Mutating an antibody Fv against the Doc2α C2 domain

The target was a C2 domain of human double C2-like domain-containing protein alpha.

Target sequence: ALGTLEFDLLYDRASCTLHCSILRAKGLKPMDFNGLADPYVKLHLLPGACKANKLKTKTQRNTLNPVWNEDLTYSGITDDDITHKVLRIAVCDEDKLSHNEFIGEIRVPLRRLKPSQKKHFNI

Starting Fv, numbered sequentially along each chain: VH: QVQLVQSGAEVKKPGSSVKVSCKASGGTFSKGATHWVRQAPGQGLEWMGGIKPDRDYTDYNQRFKGRVTITADESTSTAYMELSSLRSEDTAVYYCARTPDDDPEAFYFAYWGQGTLVTVSS VL: DIVMTQTPLSLSVTPGQPASISCRSSQSVVDTFGEIYLHWYLQKPGQSPQLLIYFASDRASGVPDRFSGSGSGTDFTLKISRVEAEDVGVYYCMQSYQTPHTFGQGTKLEIK

Backbone model:
Amino acid sequence: ALGTLEFDLLYDRASCTLHCSILRAKGLKPMDFNGLADPYVKLHLLPGACKANKLKTKTQRNTLNPVWNEDLTYSGITDDDITHKVLRIAVCDEDKLSHNEFIGEIRVPLRRLKPSQKKHFNI
Amino acid sequence: QVQLVQSGAEVKKPGSSVKVSCKASGGTFSKGATHWVRQAPGQGLEWMGGIKPDRDYTDYNQRFKGRVTITADESTSTAYMELSSLRSEDTAVYYCARTPDDDPEAFYFAYWGQGTLVTVSS
Amino acid sequence: DIVMTQTPLSLSVTPGQPASISCRSSQSVVDTFGEIYLHWYLQKPGQSPQLLIYFASDRASGVPDRFSGSGSGTDFTLKISRVEAEDVGVYYCMQSYQTPHTFGQGTKLEIK
């Protein structure tokens, strides 16, 4: 069990923009025996590996129930992208001098979104 | 813009210790990591260890078998590297380097100090 | 420890001509999110190392676009499209996927 992640997605067709509001998480799994984490959220718009397909929040310190309330935005998103692309949302722990381990992830097919209609997720 | 200024060159005898300082200006000292990299004359670069002050986290290259101690003083924005039980093969330029403080995944050395020559001779 | 192997170790280039440097890691330096923890540094004569390329292909601030990086997994390449006199120095790849962080042996670039 990885806890829950609460976020909103909105596709604004007029501006070709996908708005990702990363709100909060609750009940995250501790990454070590000390019982805490320094979580941040990574977004990856798949397929594609380019830098523009990746967004991330700032890190919240010493919490298993972080609150980010950050708006992350993808530009140049077409109806074709909405039909075919998947948003990968990963919660990571910032704890080391080398690559960070992720706590968990969710994949959201963008075809589940209706244009100009904000959709709330709590999963 | 981060700048790193290191303490001056040192000449040491075998068996002694050296402590090199690295003062940072600009950026947020506690959020980035400070690493120490050495370069023996005519040789390549060797990572010695690093510290991430806001995580109270330090890690070392085991090649040094506990001879290296890395510390930081957040009030002065200064990191320190102490190498004990010095040997002639420890003669090198010692660099401090820092990661960016605005990206949790940026494990690359964006900022480097000017280097500190430590000469170990009998 | 991840061993980083650079080829060639020495390179002599006519100004205006391209140069290419290879870096191979003994194991993958790519995380499960697809991030590539492979970076390139240049140490000009008498200077500290400076960052050129991070995450395999991203240019550091102030680095000319004649420098480009590519690769994934264990095989990486740094290319200079047109070598200039200011490009002389020793080029190092480094992995930061795990500690200890490790560098390649260096590639010395000279103008002939």

All structures and changes in binding were predicted, not measured.

1. The light-chain Phe33Tyr variant's predicted affinity stayed about level with that of the parent sequence, and the mutation was dropped. Both rings, in CDR-L1, lay against target Lys42, Arg88 and Ala90, with tyrosine trading target His44 for Phe102. The site apparently accommodated a hydroxyl without profiting from it.

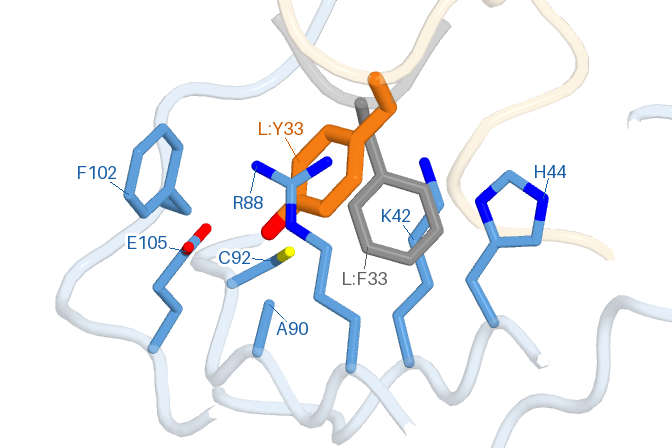
Light-chain Phe33Tyr (old side chain gray, new orange), with target residues in blue, including Lys42, His44, Arg88 and Phe102. These views use one predicted model apiece and draw its polar contacts as dashes; only those that persist from model to model count as bonds in the text.

2. Heavy-chain Gly50Leu and Arg55Glu with light-chain Thr99Leu were predicted to make the Fv stick far less tightly, and were discarded. Heavy-chain Arg55, in CDR-H2, had formed a salt bridge with target Asp38, while the two small residues had grazed target Leu97. The variant could not be placed reliably, so charge repulsion and crowding by the leucines were only possible explanations.

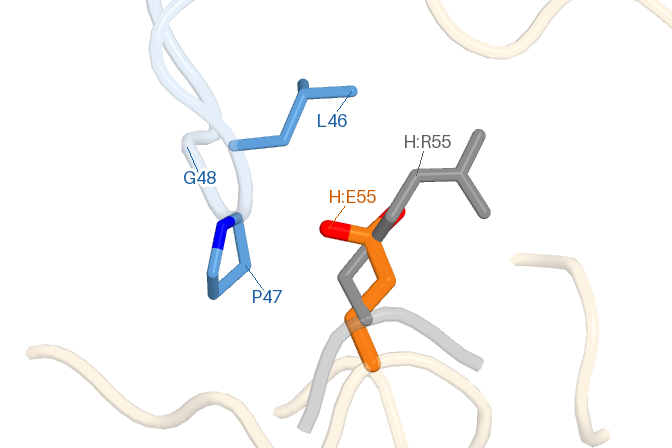
Heavy-chain Arg55Glu, with the old binder superimposed on the new pose, and target Leu46, Pro47 and Gly48.

3. As far as predicted binding went, light-chain Thr32Arg with Glu35Asp was probably detrimental, so the parent sequence stood. In CDR-L1, the threonine's backbone had hydrogen-bonded to target Arg88, and the glutamate had paired with target Lys54. No dependable binding mode emerged to show what became of either interaction.

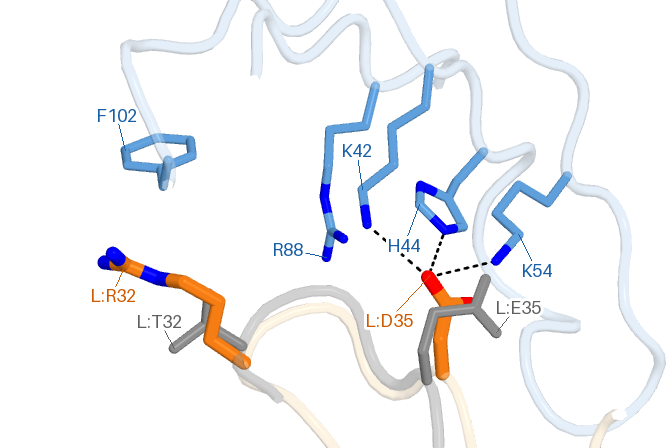
Light-chain Glu35Asp and Thr32Arg, with target Lys42, His44, Lys54, Arg88 and Phe102.

4. After heavy-chain Tyr57Ile and Asp101Glu with light-chain Thr32Arg, computed binding was better than that of the parent sequence, and all three were kept. The CDR-H2 isoleucine retained tyrosine's contacts with target Lys96 and Leu97 and added Asp95, perhaps because a compact hydrophobic group fitted that loop more closely. Light-chain Arg32 leaned on target Phe102, giving up the backbone bond to target Arg88. Heavy-chain residue 101 made no consistent contact in either form. Heavy-chain Asp54 and Arg55 also exchanged salt bridges for hydrogen bonds, and no single mutation could be credited.

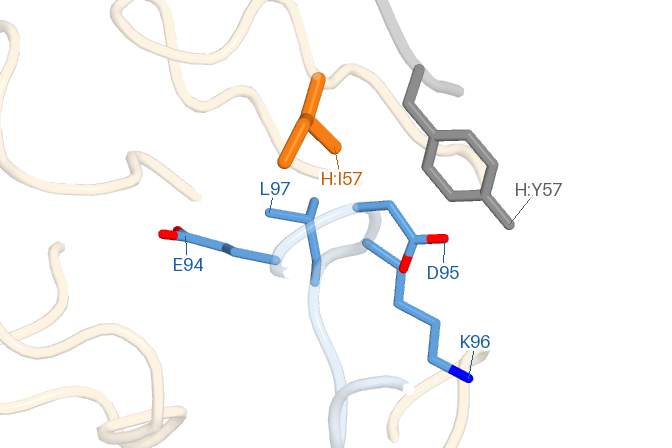
Heavy-chain Tyr57Ile beside target Glu94, Asp95, Lys96 and Leu97.

5. With heavy-chain Phe107Ser, predicted binding went up slightly, and the serine was carried forward. The CDR-H3 phenylalanine had rested on target Leu97, Ser98 and Asn100, whereas serine only brushed Leu97. Heavy-chain Lys52 now reached that leucine, but salt bridges to target Arg61 and Lys58 disappeared. The ring seemed dispensable, although the contacts did not readily explain the gain.

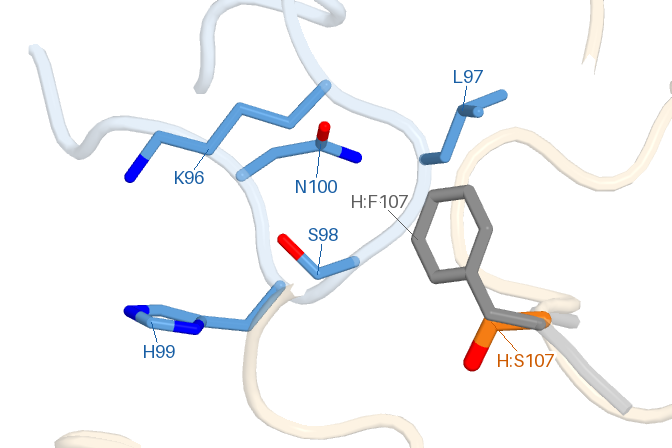
Heavy-chain Phe107Ser beside the target loop from Lys96 to Asn100.

6. The light-chain Val29Ile and Glu35Asp variant's modelled affinity rose above that of the parent sequence, which it replaced. Neither valine nor isoleucine steadily touched the target, and aspartate preserved glutamate's salt bridges to target Lys42 and Lys54. The light-chain Arg32 backbone gained a hydrogen bond to target Arg88, and heavy-chain Asp102 paired with target Lys58. CDR-L1 may have settled differently. Since Arg32 and Asp35 had probably fared worse together in the trial 3 light chain, their value seemed to depend on context.

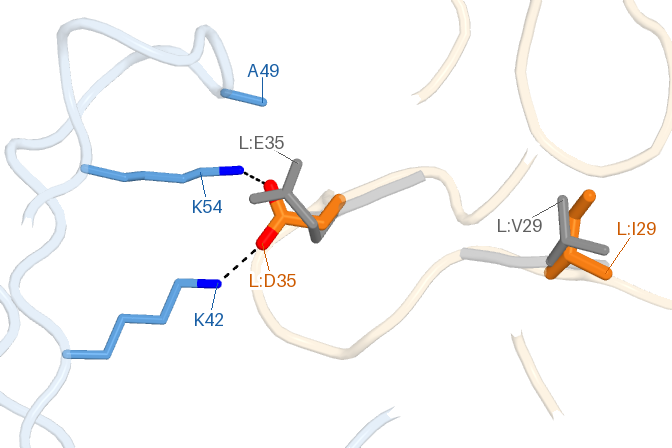
Light-chain Glu35Asp and Val29Ile, with target Lys42, Ala49 and Lys54.

7. Put simply, heavy-chain Ser107Phe with light-chain Gln98Glu was expected to loosen the Fv's hold, and neither was kept. The restored ring again covered target Leu97, Ser98 and Asn100, while light-chain residue 98 still only skimmed target Ser98. Heavy-chain Lys52 left target Leu97, and the bonds just gained to target Lys58 and Arg88 vanished. This agreed with trial 5, though the added charge could also have contributed.

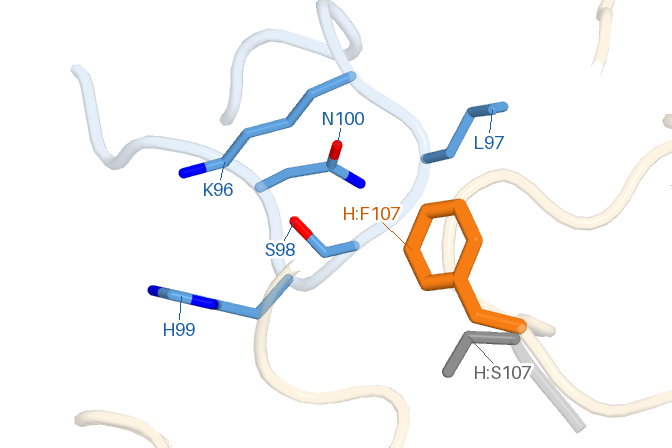
Heavy-chain Ser107Phe with target residues Lys96 through Asn100.

8. For computed binding, light-chain Ser96Asn was slightly detrimental, so serine stayed. Both CDR-L3 side chains made only glancing contact with target Ser98 and His99. Changes elsewhere, including a salt bridge from heavy-chain Asp56 to target Arg61, looked favorable if anything, leaving the small loss unexplained.

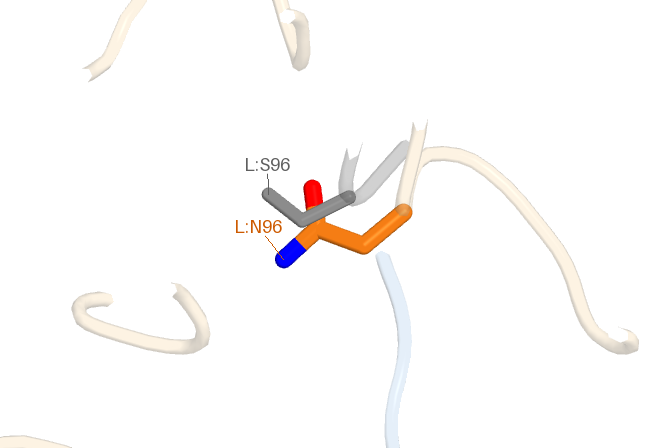
Light-chain Ser96Asn, with no target residue near enough to be drawn.

9. Predicted binding after heavy-chain Ile57Met and light-chain Phe33Trp was worse than that of the parent sequence, and both were dropped. Methionine met target Asp95, Lys96 and Leu97 just as isoleucine had. Tryptophan picked up target His44 but lost Cys92 and Phe102, along with a backbone hydrogen bond to target Lys54. The larger ring may have fitted these strands poorly, although a cost from methionine's flexibility could not be excluded.

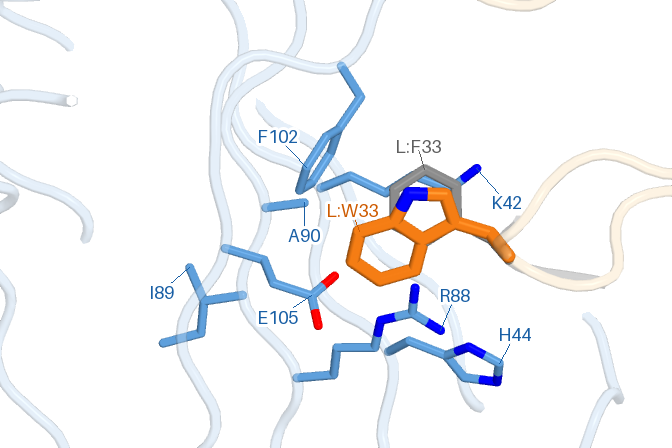
Light-chain Phe33Trp among target residues including Lys42, His44, Arg88, Ala90 and Phe102.

10. Heavy-chain Pro104Asn with Ser107Trp left modelled binding essentially flat, and the parent sequence was retained. Asparagine replaced proline's packing against target Lys56 and Glu94 with hydrogen bonds to Lys56, Thr59 and the Thr57 backbone. Tryptophan spread across target Glu94, Leu97 and Ser98. These CDR-H3 gains may have been offset elsewhere, since heavy-chain Arg55 lost its salt bridge to target Glu94 and light-chain Phe33 left target Phe102.

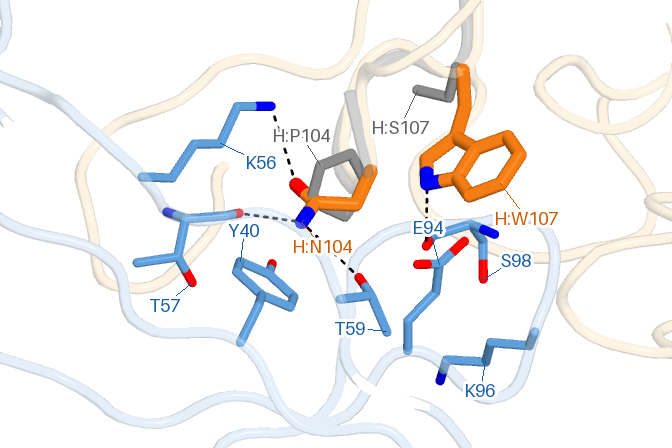
Heavy-chain Pro104Asn and Ser107Trp, with target residues including Tyr40, Lys56, Thr59, Glu94 and Ser98.

11. The variant with heavy-chain Asp103Glu and Pro104Phe and light-chain Gln98Asn sank below the parent sequence in predicted affinity and was set aside. The longer acid still paired with target Lys56, phenylalanine added target Thr57 to proline's contacts, and asparagine stayed at the margin near target Ser98 and His99. Losses lay elsewhere, including the heavy-chain Asp102 salt bridge to target Lys58. Removing proline might have loosened CDR-H3, but its replacement had been tolerated in trial 10, so the cause remained uncertain.

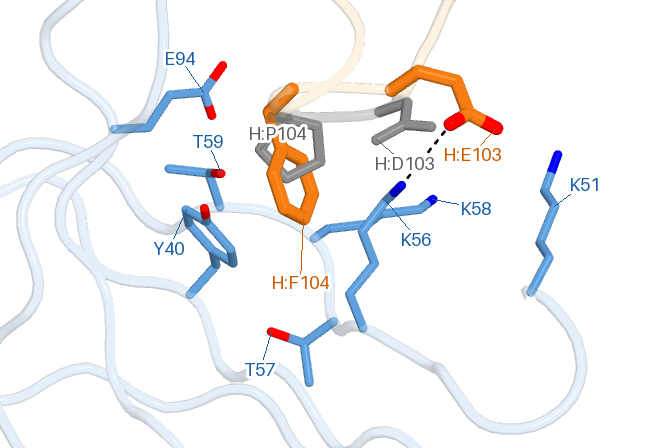
Heavy-chain Pro104Phe and Asp103Glu, with target residues including Tyr40, Lys56, Thr57, Lys58 and Glu94.

12. Light-chain Asp58His and Tyr97Trp were predicted to make the Fv stick slightly more tightly, and both entered the parent sequence. In CDR-L2, histidine settled against target Lys51, which aspartate had scarcely reached. In CDR-L3, tryptophan preserved tyrosine's packing and backbone hydrogen bonds with target His99. Extra ring surface at either site could have supplied the small gain.

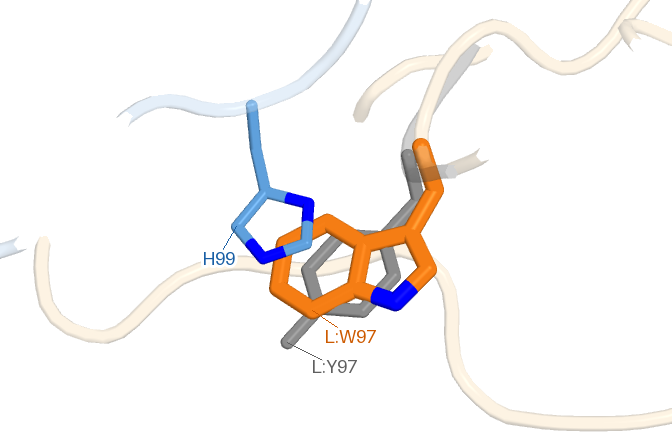
Light-chain Tyr97Trp beside target His99.

13. As far as modelled binding went, light-chain Phe33Glu was detrimental and was rejected. Phenylalanine had spanned target Lys42, His44, Arg88, Ala90, Cys92 and Phe102. Glutamate formed salt bridges with the lysine and arginine but abandoned the last three, and light-chain Asp35 lost its own bridge to target Lys42. Despite its basic residues, this patch seemed to reward hydrophobic coverage over another complementary charge.

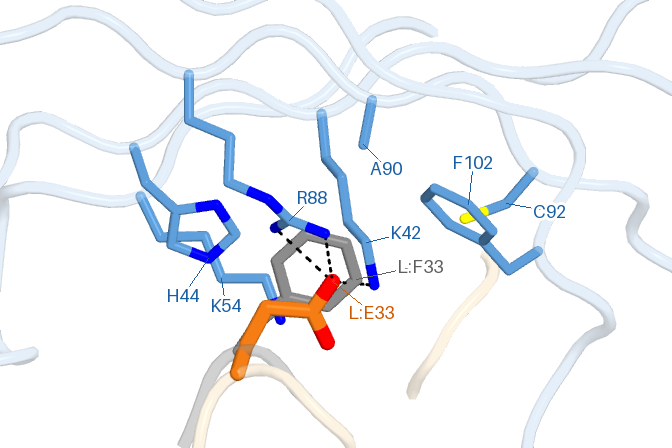
Light-chain Phe33Glu among target residues including Lys42, Arg88, Ala90, Cys92 and Phe102.

14. After light-chain Arg32Ile and Trp97Tyr, expected binding was worse than that of the parent sequence, which stayed unchanged. Isoleucine still touched target Phe102 but lacked arginine's backbone bond to target Arg88, and neighboring light-chain Phe33 lost contact with that phenylalanine. Tyrosine engaged target His99 as tryptophan had. The contacts suggested a disturbed CDR-L1, although the reversion may also have mattered.

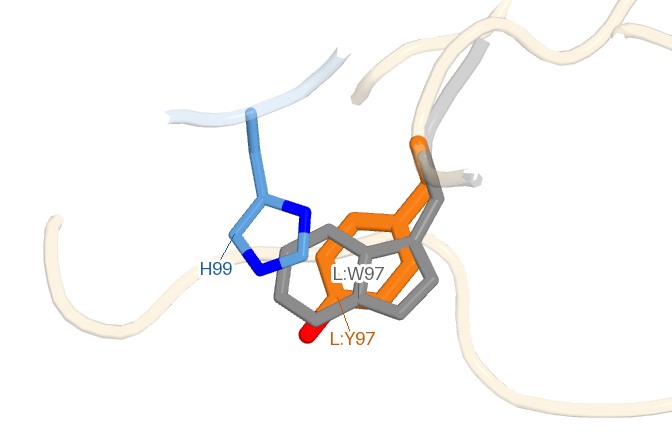
Light-chain Trp97Tyr beside target His99.

15. With light-chain Tyr54Gln and His58Gln, computed binding was about flat, and neither was adopted. The framework tyrosine's hydrogen bond to target Lys51 dwindled to a marginal contact, while the CDR-L2 glutamine lay against that lysine as histidine had. This site appeared tolerant of different polar side chains.

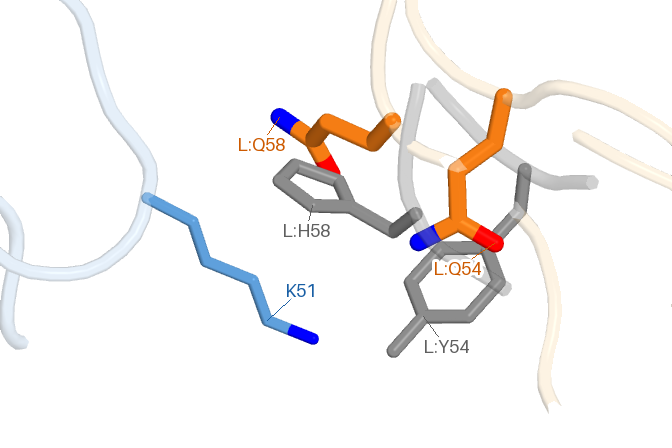
Light-chain His58Gln and Tyr54Gln around target Lys51.

The best design came from trial 12, combining heavy-chain Tyr57Ile, Asp101Glu and Phe107Ser with light-chain Val29Ile, Thr32Arg, Glu35Asp, Asp58His and Tyr97Trp. Its predicted binding was far better than the starting Fv's, with moderate confidence in the modelled interface.

Final sequence: VH: QVQLVQSGAEVKKPGSSVKVSCKASGGTFSKGATHWVRQAPGQGLEWMGGIKPDRDITDYNQRFKGRVTITADESTSTAYMELSSLRSEDTAVYYCARTPEDDPEASYFAYWGQGTLVTVSS VL: DIVMTQTPLSLSVTPGQPASISCRSSQSIVDRFGDIYLHWYLQKPGQSPQLLIYFASHRASGVPDRFSGSGSGTDFTLKISRVEAEDVGVYYCMQSWQTPHTFGQGTKLEIK

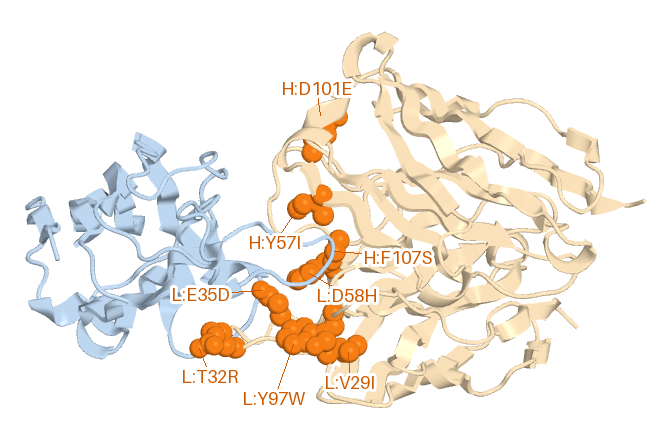
The final complex, with the target pale blue, the binder pale orange and side chains differing from the start as orange spheres.

On the target's strands, the predictions favored a single aromatic ring at light-chain 33, over target Ala90, Cys92 and Phe102, with acids nearby: light-chain Asp35 and heavy-chain Asp103 and Glu105 together engaged target Lys42, Lys54 and Lys56. Light-chain Arg32 and heavy-chain Pro104 added packing and backbone hydrogen bonds. Along the target loop from Glu94 to Asn100, the favored design set compact, hydrophobic heavy-chain Ile57 against Leu97, aromatic light-chain Trp97 against His99, and basic heavy-chain Lys52 and Arg55 against Glu94. Most of these residues were never varied alone.

The predictions slightly preferred serine to phenylalanine at heavy-chain 107, and argued against glutamate at light-chain 33 and, mildly, asparagine at light-chain 96. From combined mutations only, they also discouraged tryptophan at light-chain 33, isoleucine at light-chain 32, phenylalanine at heavy-chain 104, and especially charge reversal at heavy-chain 55 together with leucines at heavy-chain 50 and light-chain 99.